# Design review: a minibinder against ribosomal protein bL17m

The binder covers a surface made of strands, with helices on one side and a loop on the other, where nonpolar side chains mix with charged ones. The target is large ribosomal subunit protein bL17m from Geodia barretti, and the binder has 66 residues. All structures and binding outcomes here come from computation, not experiment.

Target sequence: MRHGWKFRRLGRDTVHRRALLKNLATALIKHERIVTTLAKAKELRRVGDKMITLGKRNTPGSRAEAECWMREHSLVPKLFGELSLRYEGRAGGYTRLLHIPNRVGDNAKMAVVELVDNS

Starting binder: GKSRRELLKDEFFKFISDYMEENGLDFAPVSELRRQFRAYLRYQGSDFSADDVDDLEDDDDWFDDD

Backbone model:
């Protein structure tokens, strides 16, 4: 059964992509290592680095912006406390992308995105 | 041949593919995938143990970064 999104206003794919990125960013902050497709992983790295930067900046504006990316507000203390402290001495590059074998069923390019270990 | 660890890593990647496809997942935490893989190995009666799976997660030689 095909129907639905073609009847929506312009920007539906953008809204869907942004919702997925929020889920991915939340998962990355929460779990620190996630598996997804390579294309999504590349986008996630940028968002993840931005979130860590916002946490380090720790202003009312940066907090509001970071909260827009989160699905779980219980993660705010982690981002602005634990993670901000963890990466205090690092100027950037808080995330790492690791290529893994393509997914068997559809041969999709896959990757792991993780927060860099600062040790 | 492949080492025992490389064989387990191949099995893990196959499992990830099957698991994410079966559940329609766009992404999954590595910790959950590892937990589900450990359960899968126990159900299959595999020679690989939970400790073998834990050693995989600590290994940084997966593939090159971008």

At the start, the binder's first helix lies along the target's I100–V104 loop. A connecting loop sets binder F27 against a target helix, and the backbone of binder A28 and V30 hydrogen-bonds to the target's R33–V35 strand. The acidic tail reaches target R96 and the residues around I100. Each design edits the running best, initially this sequence.

Design 1. Once S17T, V30R and F63Y are introduced, the predicted interaction weakens sharply. No reliable pose emerges, so the new contacts are unknown. Originally, S17 hydrogen-bonds to the backbone of target V104, V30 rests against target R33 and I34, and F63 covers target H99, I100 and P101. An arginine beside target R33 could be repelled, but the edits cannot be judged separately.

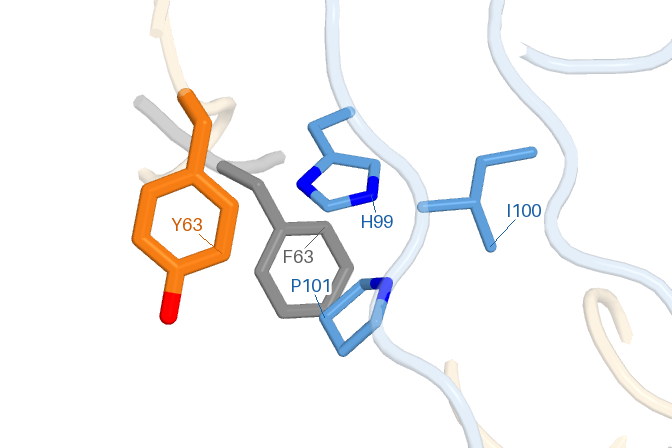
F63Y near target H99, I100 and P101, with the old side chain gray, the new one orange and target residues blue. Dashes in these pictures mark polar contacts in a single prediction; the text counts only contacts that most of the models share.

Design 2. If E21M, D64K and D66Q are made, binding is likely to be better. E21 only grazes target G105, whereas M21 lies against target R103 and D106, plausibly trading an acid near D106 for a flexible nonpolar contact. In the tail, Q66 meets target H99, K64 makes little contact, and F63 moves from target H99 and P101 toward V112. All three edits enter the running best.

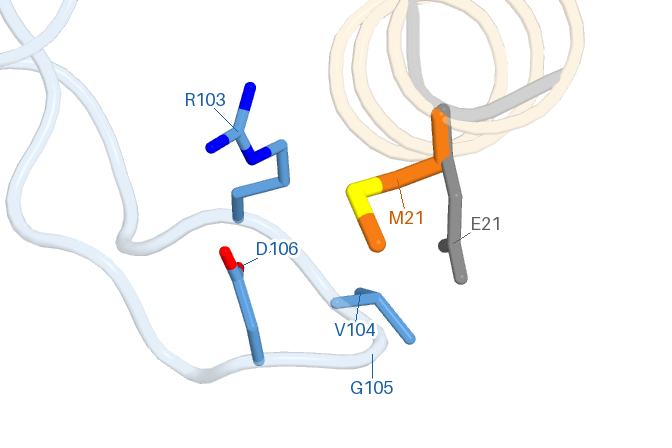
E21M beside target R103, V104, G105 and D106.

Design 3. My guess is that F27M with A28E weakens binding. The F27 ring spans target L20, N23, L24, A27, I34 and T36, while methionine keeps only L24, A27 and I34. E28 preserves the backbone hydrogen bond to target V35. Poorer filling of the ring's broad site is the likelier cause, and both edits are dropped.

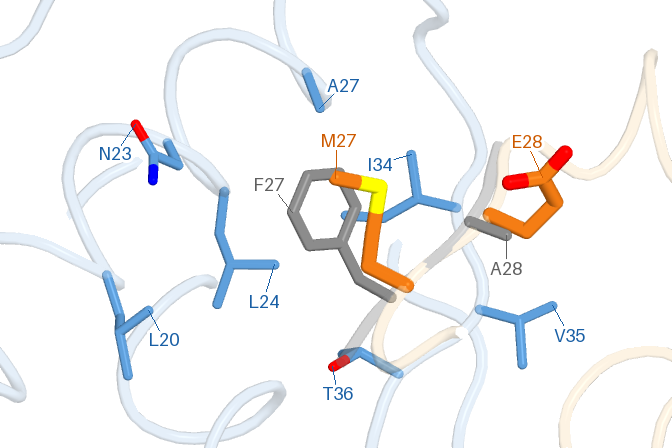
F27M and A28E with target L20, N23, L24, A27 and I34–T36.

Design 4. Swap in F63Y and D65G, and the binder is predicted to bind much like the running best. F63 touches target L98, I100 and V112, but this tyrosine reaches only L98. Glycine gives up the faint contact of D65 with target R96 and L98. The contacts do not explain why the reduced packing costs so little. Neither edit is kept.

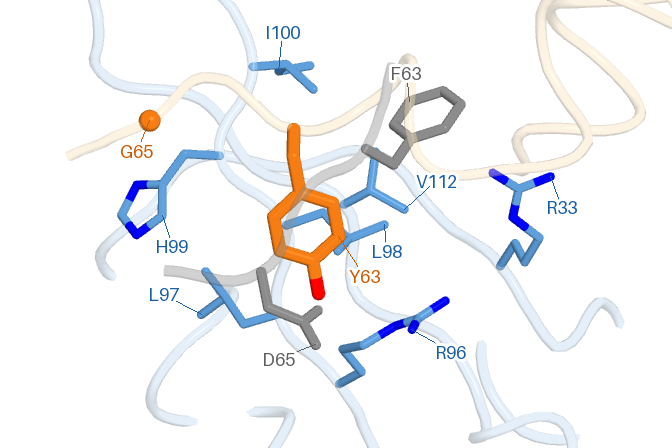
F63Y and D65G near target R33, R96–I100 and V112.

Design 5. The binder with R34L, A39K and F63Y is a stronger predicted hit than the running best. Leucine in the second helix removes a positive charge close to target R33, while position 39 stays off the interface. Y63 now hydrogen-bonds to target R33 and E114 and rests against L98 and V112. Binder K64 gains a salt bridge to target E114, though it also nears the like-charged R96. Since F63Y brings no gain in design 4, the tyrosine may need these altered surroundings to use its hydroxyl. All three edits carry forward.

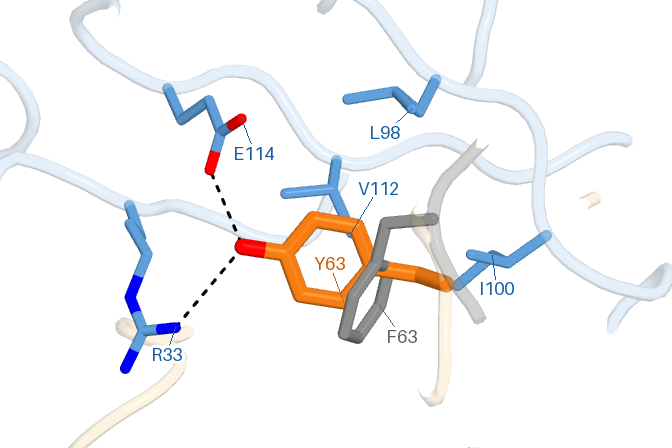
F63Y among target R33, L98, I100, V112 and E114.

Design 6. Introducing S17M, M21Y and F27T is expected to lower binding greatly. M17 keeps target R103 but loses V104 and the hydrogen bond to its backbone. T27 gains a hydrogen bond to target T36 yet gives up N23, A27 and I34, suggesting that a small polar group cannot replace the ring. Y21 keeps the methionine's partners, and binder E57 loses its salt bridge to target R33. The running best stands.

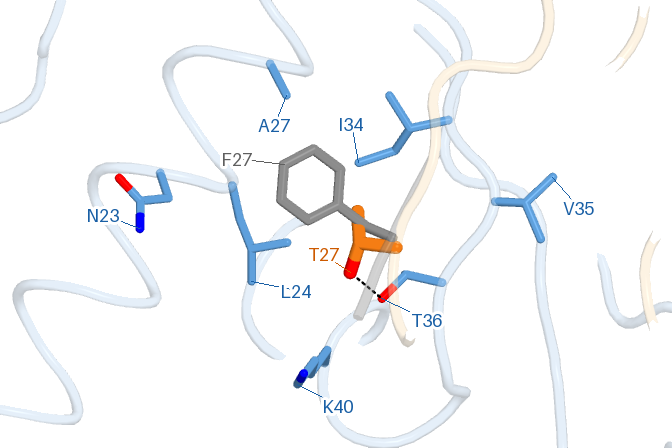
F27T with target N23, L24, A27, I34–T36 and K40.

Design 7. Once E57D and D60G are introduced, the modelled interaction strengthens greatly. Beforehand, both acids form salt bridges with target R33. Afterward, the shorter D57 keeps its bridge from the third helix, G60 hardly contacts the arginine, and binder W62 settles against target V112. One well-placed acid may suffice, with glycine freeing the tail to seat its tryptophan. The pair joins the running best.

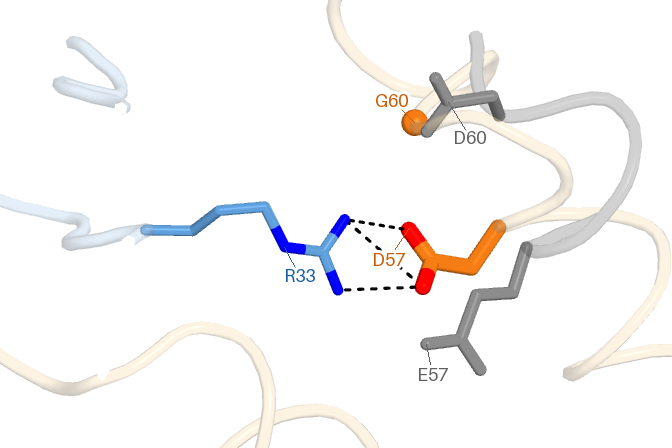
E57D and D60G beside target R33.

Design 8. If F13L, D57F and D61A are made, binding is likely to be poorer. In the first helix, F13 covers target I100 and P101, but the smaller leucine reaches only P101. F57 cannot pair with target R33 and finds no stable partner, while position 61 stays out of contact. Binder W62 picks up target I100, but binder D26 loses its salt bridge to target K40. The lost charge pairs and smaller side chain at 13 may all contribute, and nothing is kept.

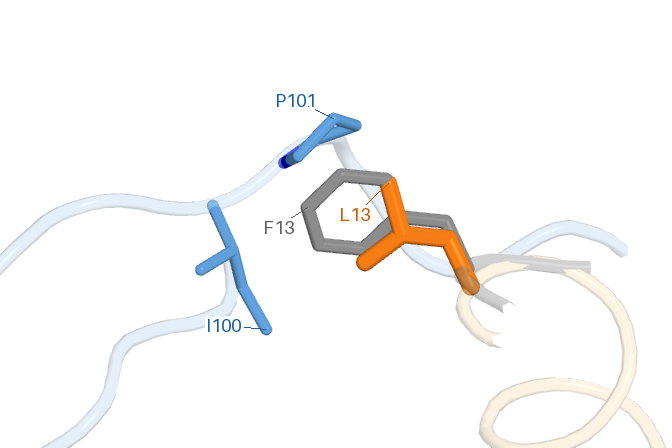
F13L against target I100 and P101.

Design 9. My guess is that L25A with A28K leaves binding about unchanged. Position 25 only brushes target R103 with either side chain. K28 makes the same backbone hydrogen bond to target V35 as alanine, which probably explains the tolerance. Elsewhere, binder M20 gains target V35 and F27 loses target L20. The running best stays as it is.

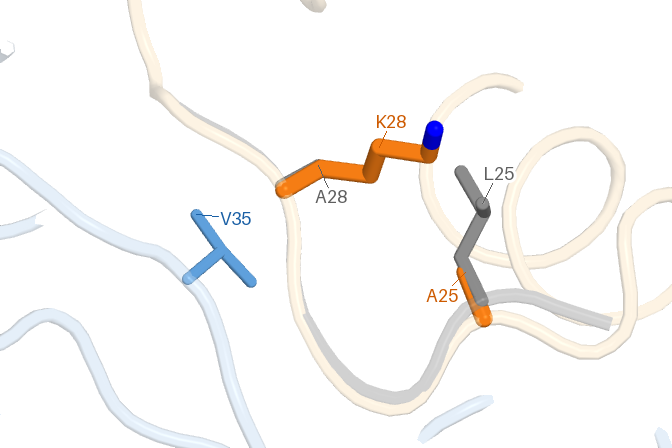
A28K and L25A, shown with target V35.

Design 10. Swap in F13K, L33P and Y63N, and the binder ends up far weaker in the prediction. K13 still lies along target I100 and P101, but proline nearly abandons the leucine's contact with target V35 and may distort the second helix. N63 keeps only target L98, apparently too short for the tyrosine's hydrogen bonds. Binder S17 also shifts its hydrogen bond from target V104 to P101. The edits are discarded.

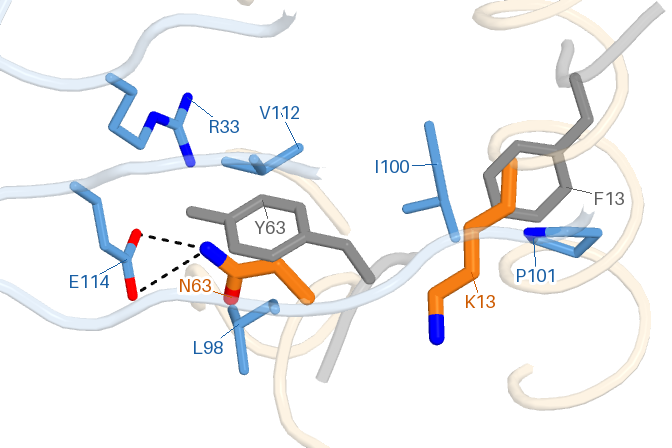
Y63N and F13K with target R33, L98, I100, P101, V112 and E114.

Design 11. The binder with P29A, L34I and D57Q is a much weaker predicted hit. The model cannot place it with confidence, so only the old contacts are known. P29 sits against target H31 and I34, binder L34 scarcely meets target R33, and D57 pairs with that arginine. Losing both a rigid loop residue and a charge pair could unsettle the site. None is retained.

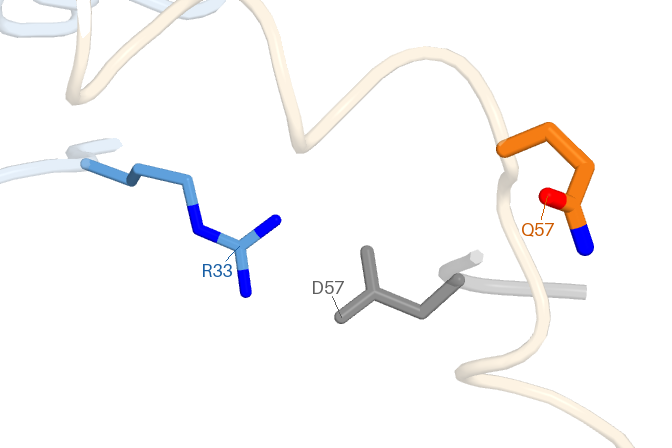
D57Q near target R33, with the variant laid onto the earlier design's pose.

Design 12. Introducing P29N and W62F is expected to lower binding substantially. N29 keeps target H31 but loses I34. The smaller ring of F62 leaves target V112 and only skims R33, and neighboring Y63 loses its hydrogen bond to that arginine. Both the connecting loop and the tail seem less well seated, so either edit could be responsible. Neither carries forward.

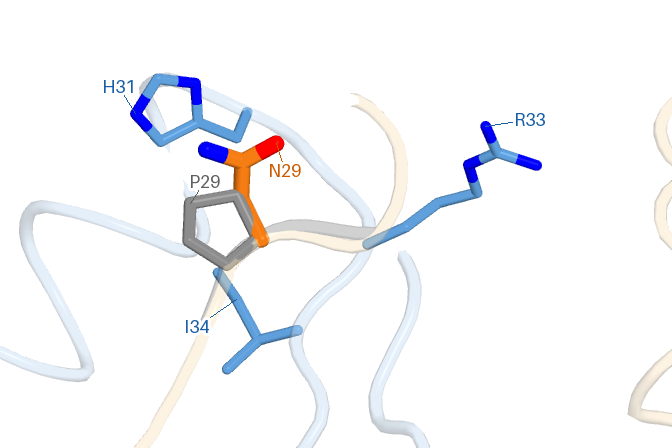
P29N beside target H31, R33 and I34.

Design 13. Once S17T and V30A are introduced, the predicted interaction weakens. Threonine has a hydroxyl too, yet it loses target V104 and the backbone hydrogen bond, perhaps because its extra methyl fits badly. A30 retains both the backbone bond and the contact with target R33. Hydrogen bonding from Y63 to target R33 and the bridge from D26 to target K40 also disappear. The running best is unchanged.

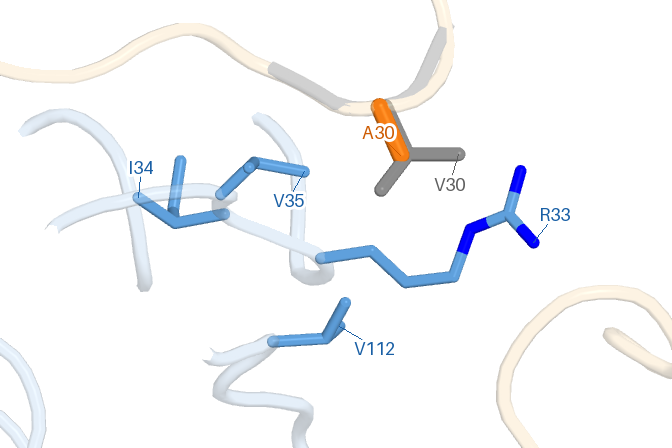
V30A with target R33, I34, V35 and V112.

Design 14. If S17I, F27L and Y63W are made, binding is likely to be far poorer. The pose shifts, with I17 meeting target I100 instead of R103 and V104, and binder M21 leaving target R103 and D106. L27 misses target L20, N23 and T36, as methionine does in design 3. W63 keeps target L98 and V112 but neither hydrogen bond. Nonpolar bulk alone seems insufficient at these positions, and the edits are dropped.

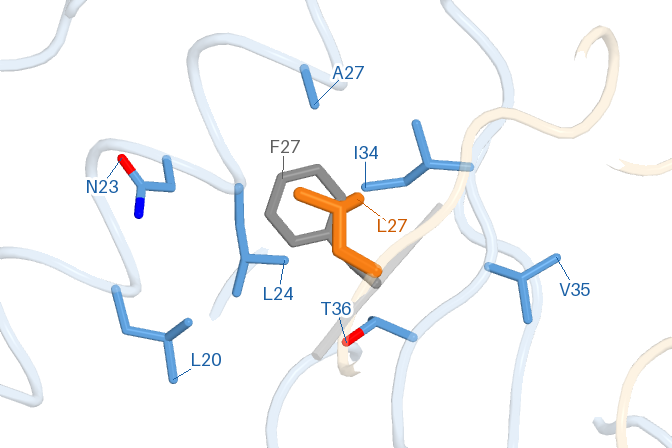
F27L with target L20, N23, L24, A27 and I34–T36.

Design 15. My guess is that S17I, L33H and Y63W together weaken binding markedly. I17 touches target R103 and M110 but cannot make the serine's hydrogen bond. The more polar H33 loses the leucine's contact with target V35. W63 hydrogen-bonds to target E114 this time, but no longer to R33, and it leaves V112. Binder F27 also loses target L20 and T36. New nonpolar contacts from the first helix apparently do not compensate, and none of the edits is kept.

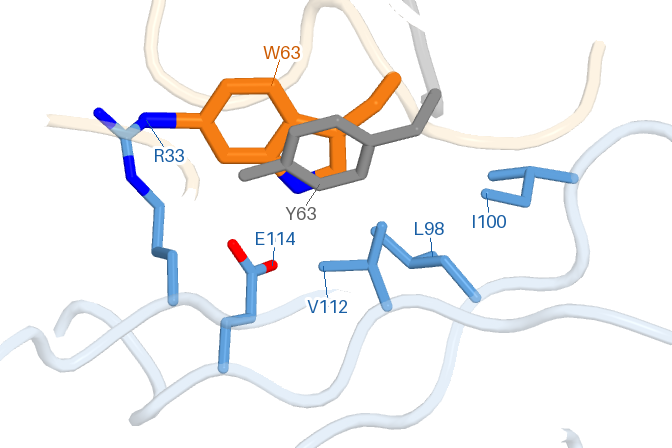
Y63W among target R33, L98, I100, V112 and E114.

Design 16. Swap in A28D, V30A and D57T, and the binder is predicted to be much weaker. D28 and A30 preserve their backbone hydrogen bonds to target V35 and R33. Neutral T57 loses the salt bridge to target R33, and binder D26 loses its bridge to target K40. The missing charge pairs are a plausible cause, though the smaller side chain at 30 may contribute. These edits are also set aside.

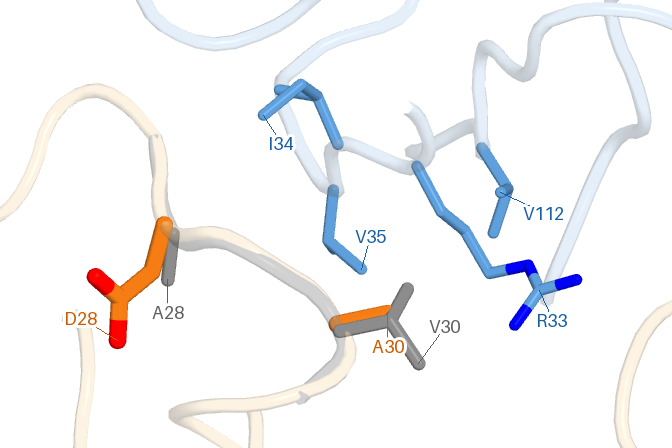
V30A and A28D with target R33, I34, V35 and V112.

The best overall is design 7, which carries E21M, R34L, A39K, E57D, D60G, F63Y, D64K and D66Q. Its modelled interface is confident, and its predicted binding is far better than that of the starting design.

Final binder: GKSRRELLKDEFFKFISDYMMENGLDFAPVSELLRQFRKYLRYQGSDFSADDVDDLDDDGDWYKDQ

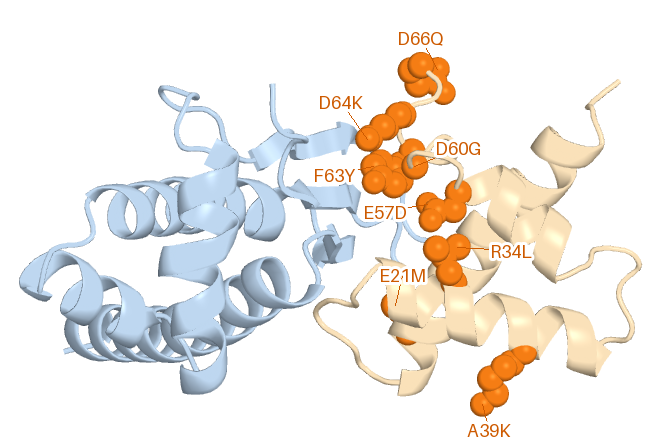
The whole final complex, with the target pale blue, the binder pale orange and side chains that differ from the start as orange spheres.

Because every design combines edits, preferences at single positions remain inferences. The predictions favor a broad aromatic ring at binder position 27, between the target's helix and strand, with proline at 29 and backbone pairing through 28 and 30. Every design replacing F27, P29 or V30 fares worse. They also favor a small hydroxyl at 17 for the backbone of target V104, and nonpolar F13, M21 and L33 against target I100/P101, R103/D106 and V35, respectively.

Around target R33, the predictions favor aspartate at binder position 57, glycine at 60, tryptophan at 62 against target V112, and tyrosine at 63 linking target R33 and E114. Positions 25 and 28 appear more tolerant, at least of alanine and lysine, respectively. The changes to avoid are larger residues at 17, nonaromatic ones at 27, proline or histidine at 33, a neutral residue at 57, and positive charge at 30 or 34 beside target R33.